# Fitting a nanobody to a helix of an ADF-H domain-containing protein

The nanobody covers a compact patch on its target, an ADF-H domain-containing protein: the exposed face of a helix and the loop leading into it. Valine, methionine and leucine form a hydrophobic centre, bordered by charged and polar side chains.

Target sequence: MAVHDDCKLKFLELKAKRNYRFIVFKIEEKIQQVIVEKLGGPEETYDDFTASMPANECRYAVFDFDFITDENCQKSKIFFISWSPDTSRVRSKMLYASSKDRFRRELDGVQVELQATDPSEMSLDIIKGRAL

Starting nanobody: EVQLVESGGGLVQPGRSLTLSCAASGFTISGYIMGWYRQAPGKQRELVAAIFIGFTIYADSVKGRFTISRDNAKNSIYLQMNSLRPEDTALYYCAIIDEDATDINDLDAVAYWGQGTQVTVSS

Folding the sequences together gives this model.
Amino acid sequence: MAVHDDCKLKFLELKAKRNYRFIVFKIEEKIQQVIVEKLGGPEETYDDFTASMPANECRYAVFDFDFITDENCQKSKIFFISWSPDTSRVRSKMLYASSKDRFRRELDGVQVELQATDPSEMSLDIIKGRAL
Amino acid sequence: EVQLVESGGGLVQPGRSLTLSCAASGFTISGYIMGWYRQAPGKQRELVAAIFIGFTIYADSVKGRFTISRDNAKNSIYLQMNSLRPEDTALYYCAIIDEDATDINDLDAVAYWGQGTQVTVSS
């Protein structure tokens, strides 16, 4: 599975410039390549992000999560999210599962990995719990 | 014409190993999810293992004992069965999974079945 250059470039922009809140990635099966599908602006919320996940198709995503620790320190963590809804094709679930580790390695600086099959598995409470 | 020919079944004692083979013709297996299903006497067919690209799925009852593999050059898949138990006794089928399937445990997910090879585990 190849990775389109934009995936790394846009991820580096998210990490270094913080000009995106999230990036949604898609495997384009015809060319066997991971591509950038959507860029979330810095003003978009976590709810905007979760609403962008297709109900019956797999995706990868990164989300730049800002939070305040119990010691009142402002921090951020970059989440890698593997979205694999139960209603998606089995071939898609297997393709995303088999490609995940190789693709994630292309994104230097991912701090937390999360697997979700429905929105409740990536709720804000879960994200906050994994960030701490 | 699509054909799936299973081989390698037989009678073995508990705790022994057996390797099943499935030779495919009429299509190239690398583009499809391939699987092994089994049907024990008086039971419905159930998924044993499936493979697509480098990803594999196993039924809980066989995890750690069975290994599915494929050889694209021979257009074949295999099932290595170790530590066989009497409850593994069944007719084992090679299968091609429909590309539109959403649940591999649903038997309607199978596009083509082989004729099966019998595995009997008995002392």

Structures and effects on binding are all predicted, not measured, and may be mistaken. Numbering runs sequentially along each chain, without an antibody scheme. Every replacement is in the nanobody, and each mutant is made from, and compared with, the best design so far.

## CDR2 on the helix

The first mutant combines A50L and F52Q. In CDR2, A50 only grazes target M94, while F52 lies against target R91 and M94. The modelled interface deteriorates sharply. No reliable binding pose emerges, so lost hydrophobic contact at 52 and crowding at 50 are only possible explanations.

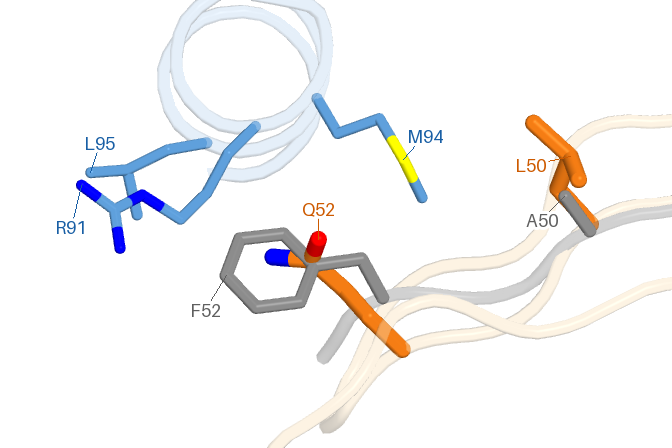
F52Q and A50L beside target R91, M94 and L95, with old side chains gray, new ones orange and target residues blue. Dashes in these pictures mark polar contacts in a single prediction; only those that persist from model to model count as bonds in the text.

Next come I53Y and F55Y. I53 just reaches target L95, and F55 covers target M94, A97 and S98. This is a better predicted binder, and both replacements are kept. Y53 rests against target Q32 and L95 and hydrogen-bonds to Q32, while Y55 keeps the phenylalanine's partners. The longer reach at 53 is a plausible cause, though neither change is tested alone.

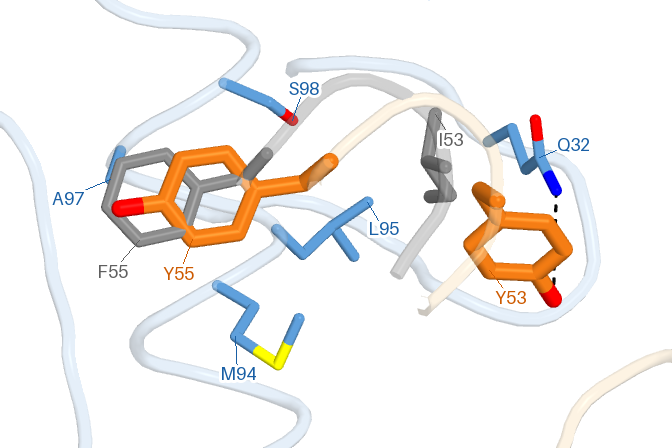
F55Y and I53Y with target Q32, M94, L95, A97 and S98.

F52T removes the ring lying on target R91 and M94, and A101F enlarges a CDR3 residue whose backbone hydrogen-bonds to that of target V90. The result is a far poorer predicted binder, with no dependable placement on the target. Threonine may cover too little of the helix, or phenylalanine may obstruct the backbones' close approach.

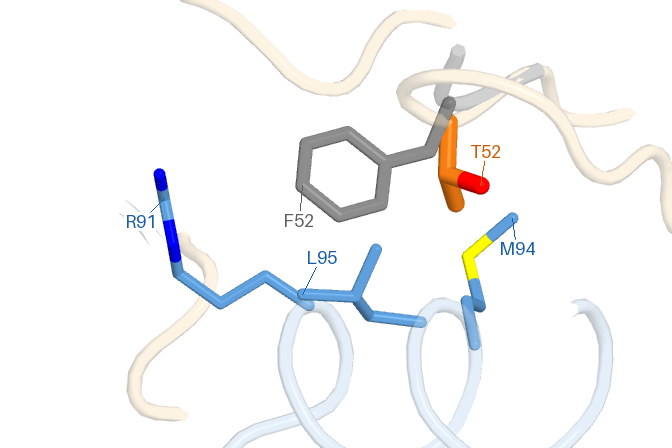
F52T, overlaid on the earlier design's pose, with target R91, M94 and L95.

## CDR3 and the loop before the helix

T102L replaces a threonine that sits against target T87 and S88 and hydrogen-bonds through its backbone to target K93. The modelled interface is essentially unchanged, so threonine stays. Leucine leans on target R89 instead and preserves the backbone bond, apparently trading one packing arrangement for a comparable one.

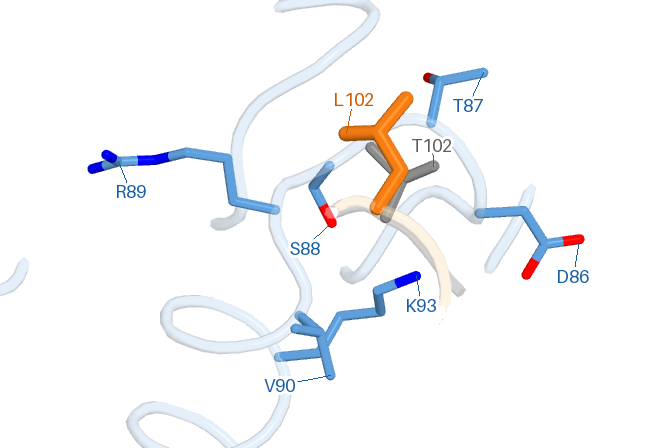
T102L with target D86, T87, S88, R89, V90 and K93.

F52W enlarges the ring on target R91 and M94, while D100Q neutralizes a CDR3 aspartate that forms a salt bridge with target R89. Here the modelled interface deteriorates. Tryptophan keeps the same neighbours and glutamine hydrogen-bonds to R89, but the backbone of nanobody G31 loses its hydrogen bond to R91. Either the missing charge pair or the added bulk could be responsible.

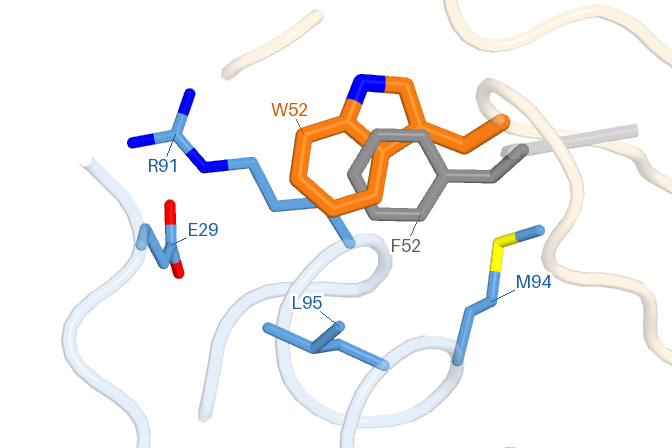
F52W with target E29, R91, M94 and L95.

## Around target M94

T28D changes a CDR1 residue with no lasting target contact, and F52L puts a smaller hydrophobic side chain where the ring meets target R91 and M94. The modelled interface improves, and both are carried forward. D28 makes no persistent contact either, but L52 adds target L95 to its partners, and nanobody Y53 now hydrogen-bonds to target E29 and R91. Leucine may let CDR2 settle more snugly, although a contribution from D28 cannot be excluded.

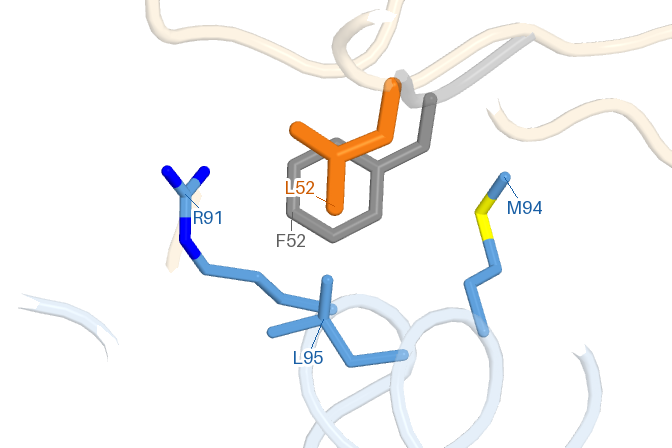
F52L with target R91, M94 and L95.

I57N puts a polar amide in place of a CDR2 isoleucine resting on target M94. Predicted binding is about the same, and I57 stays. Asparagine only brushes the methionine, suggesting that this contact contributes little.

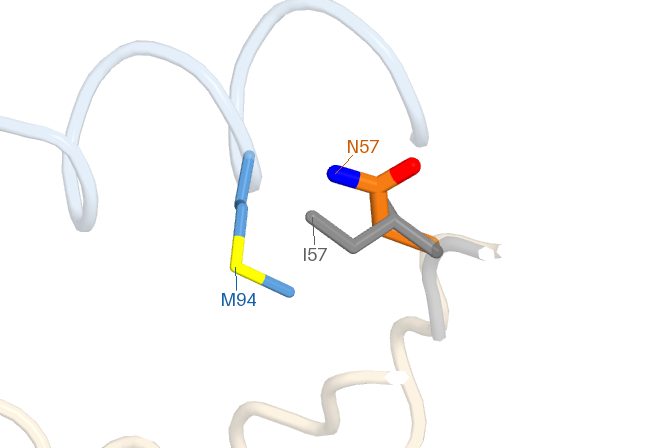
I57N beside target M94.

The next mutant pairs L52E with Y55W. L52 nestles against target R91, M94 and L95, and Y55 at this stage lies on target L95 and S98. It is a much poorer predicted binder, without a convincing pose. Burying a carboxylate against hydrophobic residues is probably costly even near an arginine, but the larger ring at 55 may also interfere.

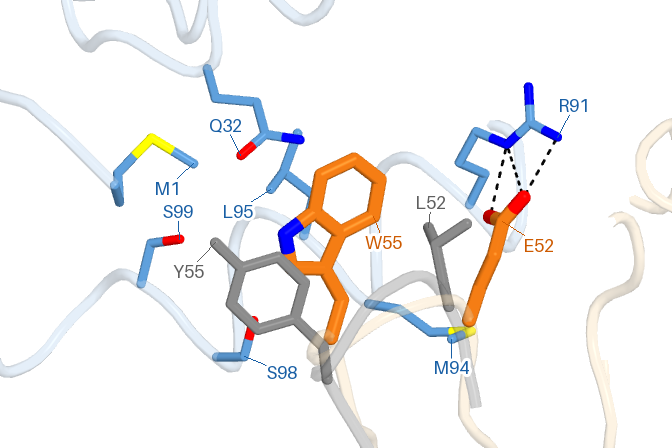
Y55W and L52E with target residues including R91, M94, L95 and S98.

L52V shortens that same leucine, while I104N makes polar a CDR3 residue packed against target V90. The modelled interface deteriorates severely, leaving the nanobody's position uncertain. Both replacements withdraw hydrophobic surface from the helix, a likely cause that cannot be assigned to either alone.

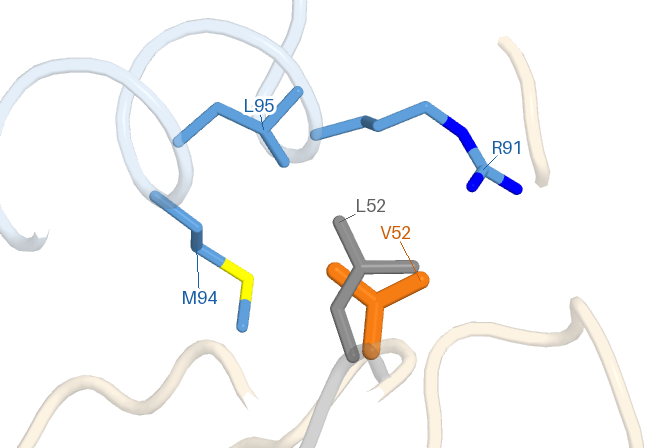
L52V with target R91, M94 and L95.

I57V trims a carbon from the isoleucine on target M94. The modelled interface holds roughly steady, and the replacement is not kept. Valine scarcely reaches the methionine; like asparagine, it suggests that position 57 is forgiving.

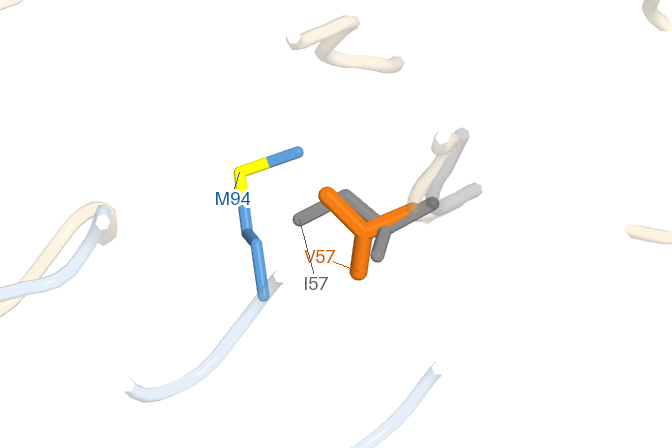
I57V beside target M94.

## The CDR2 turn and target E29 and R91

A50G removes a methyl group that skims target M94. With it, Y53V removes a ring that contacts target L95 and hydrogen-bonds to target E29 and R91. This mutant is a poorer predicted binder. G50 remains marginal, V53 has no sustained target contact, and nanobody Y55 shifts from L95 to target M94 and A97. Losing the tyrosine's interactions seems the simplest explanation, though glycine could also loosen the supporting strand.

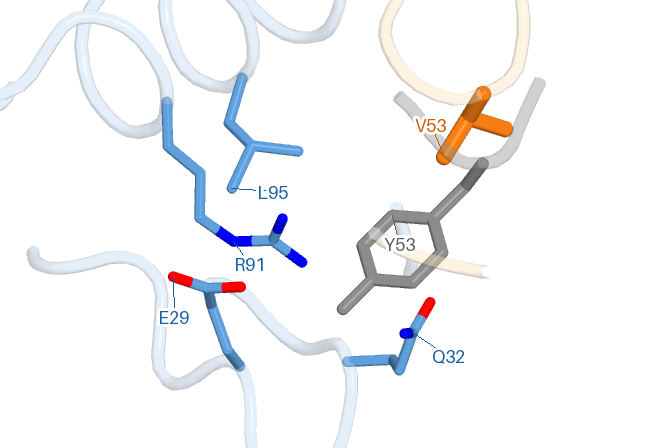
Y53V with target E29, Q32, R91 and L95.

T56G strips the side chain from a CDR2 residue that makes no regular contact with the target. The modelled interface improves, making this the best design so far. Glycine does not engage the target either, but neighbouring Y55 moves off target L95 onto M94 and A97. Its backbone freedom may ease the turn. The preceding mutant shows the same shift of Y55, so that movement alone does not guarantee a gain.

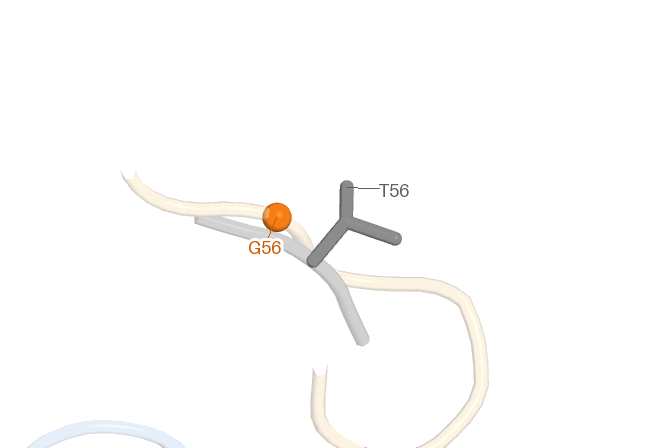
T56G, with no target residue near enough to be drawn.

L52W, on its own, places an indole where leucine meets target R91, M94 and L95. A far poorer predicted binder results. Tryptophan retains those partners and nanobody Y55 regains L95, but the hydrogen bonds from nanobody G31 to R91, and from Y53 to target E29 and R91, disappear. The bulky ring probably disturbs the polar network around the arginine.

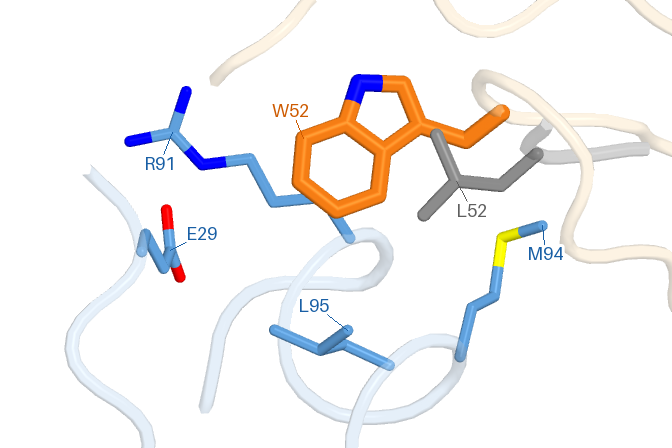
L52W with target E29, R91, M94 and L95.

L52Y puts a different ring at the same helix contact, accompanied by I57V beside target M94. The modelled interface deteriorates greatly. Packing at both positions persists, Y52 hydrogen-bonds to target E29, and nanobody Y55 reaches target M1 and Q32. Yet the G31 and Y53 hydrogen bonds vanish, as with tryptophan. Since I57V alone makes little difference in an earlier design, the ring is the likelier cause.

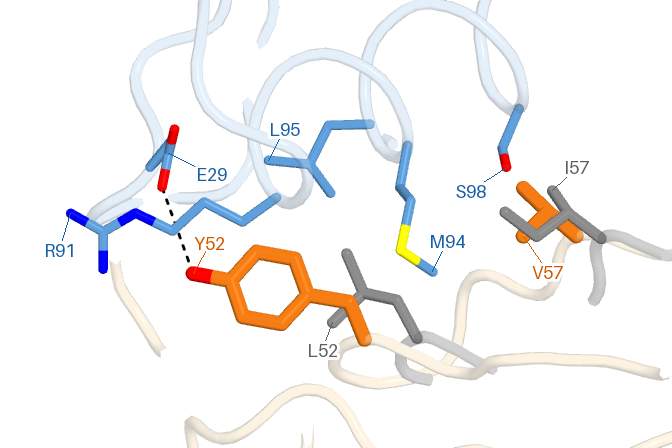
L52Y and I57V with target E29, R91, M94, L95 and S98.

## Along the helix from target V90

E99Y and T102D both alter CDR3. E99 lightly touches target R89, while T102 lies on target T87 and S88 with its backbone bonded to K93. Together they give a much poorer predicted binder. Y99 gains packing against target R91, but D102 only skims S88, R89 and V90, and the K93 bond is gone. Aspartate may prefer water to this surface, or the new tyrosine may displace CDR3.

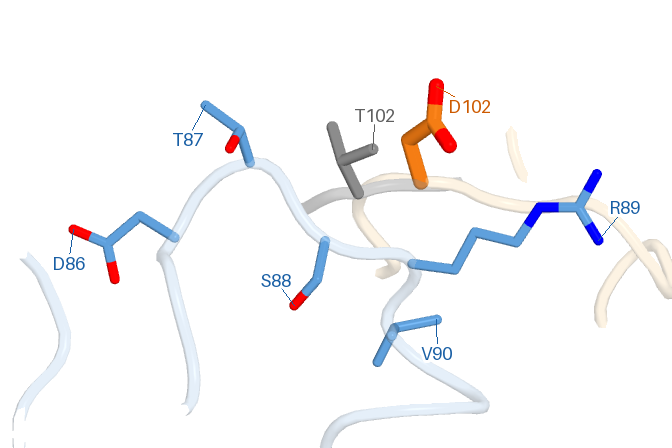
T102D with target D86, T87, S88, R89 and V90.

Y55H shrinks the ring covering target M94, A97 and S98, and A101W adds bulk at the backbone pairing with target V90. The modelled interface deteriorates drastically, and no trustworthy pose is found. Crowding at 101 and reduced coverage at 55 are both plausible.

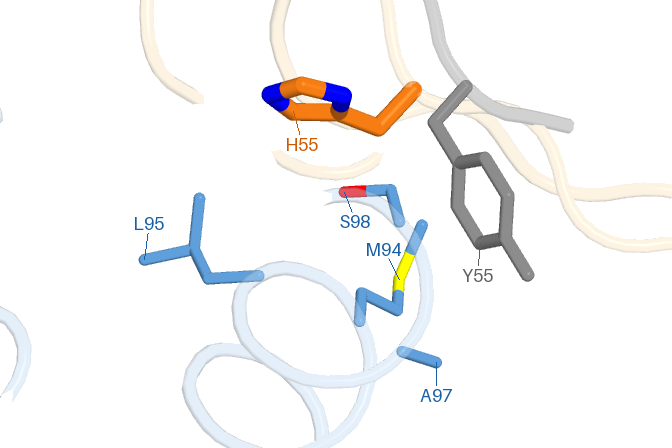
Y55H with target M94, L95, A97 and S98.

Y53W replaces the tyrosine that bonds to target E29 and R91 and rests on L95; A101L enlarges the alanine paired with target V90. This too is a far poorer predicted binder. L101 keeps the backbone bond and adds packing against V90. W53 still touches L95 but lacks the hydrogen bonds, and nanobody L52 loses L95. The missing hydroxyl may matter most, though the effects are not separated.

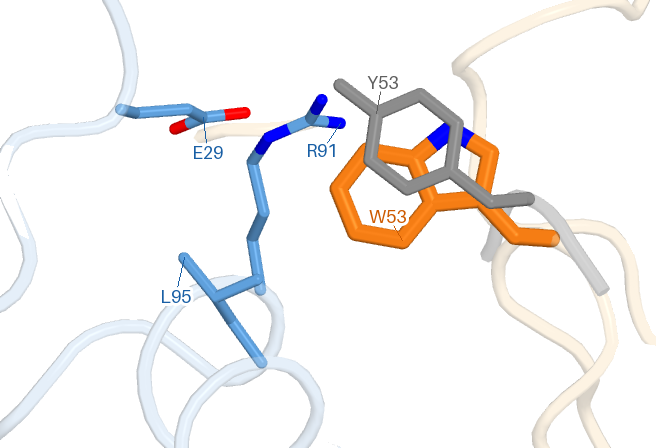
Y53W with target E29, R91 and L95.

I33N changes a CDR1 isoleucine spanning target V90, R91 and M94, while L52F restores the original ring where leucine contacts R91, M94 and L95. The modelled interface deteriorates steeply, with no credible pose. Phenylalanine supports a pose in earlier designs, so suspicion falls on the polar asparagine, without clearing the ring.

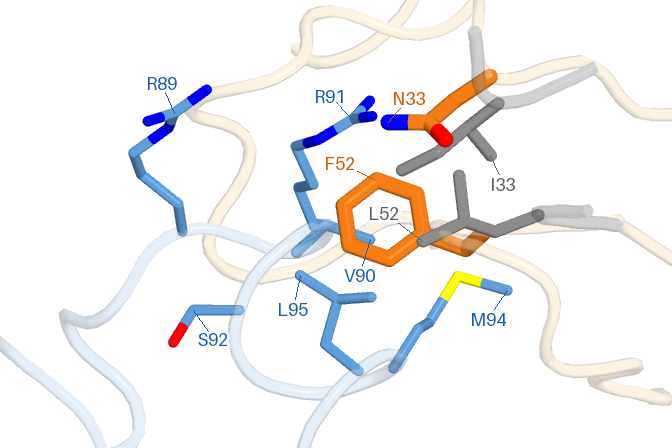
I33N and L52F, overlaid on the earlier design's pose, with target R89, V90, R91, S92, M94 and L95.

## The whole interface

The best design overall carries T28D, F52L, I53Y, F55Y and T56G. It is a far better predicted binder than the starting nanobody, although its interface is modelled with only moderate confidence.

Final sequence: EVQLVESGGGLVQPGRSLTLSCAASGFDISGYIMGWYRQAPGKQRELVAAILYGYGIYADSVKGRFTISRDNAKNSIYLQMNSLRPEDTALYYCAIIDEDATDINDLDAVAYWGQGTQVTVSS

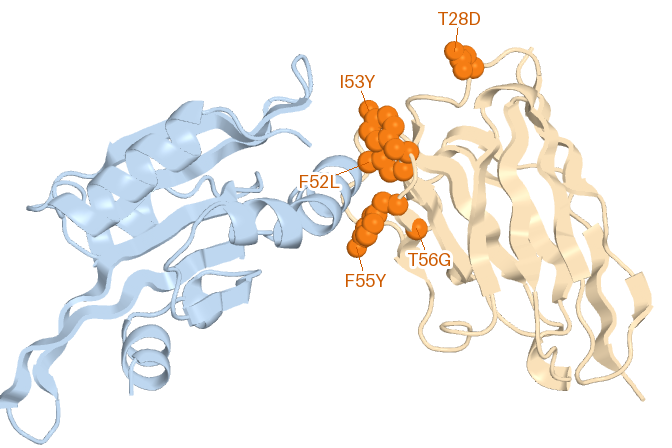
The final complex, with the target pale blue, the nanobody pale orange and side chains that differ from the start as orange spheres.

The predictions favor aliphatic side chains over the target's hydrophobic centre: nanobody I33, L52 and I104 together cover V90, M94 and L95. They favor tyrosine at 53, which reaches target E29 and R91, and the best design places another at 55, over target M94, A97 and S98, with flexible glycine beside it. The backbones of nanobody G31, A101 and T102 hydrogen-bond to target R91, V90 and K93, respectively. Position 57 tolerates valine or asparagine, and 102 accepts leucine.

At 52, the predictions disfavor tryptophan most clearly, and probably tyrosine. On the less direct evidence of paired replacements, they also argue against short or polar residues there, polar residues at 33 and 104, bulk at 101 and aspartate at 102. Overall, they favor covering the helix while leaving the hydrogen bonds around target R91 intact.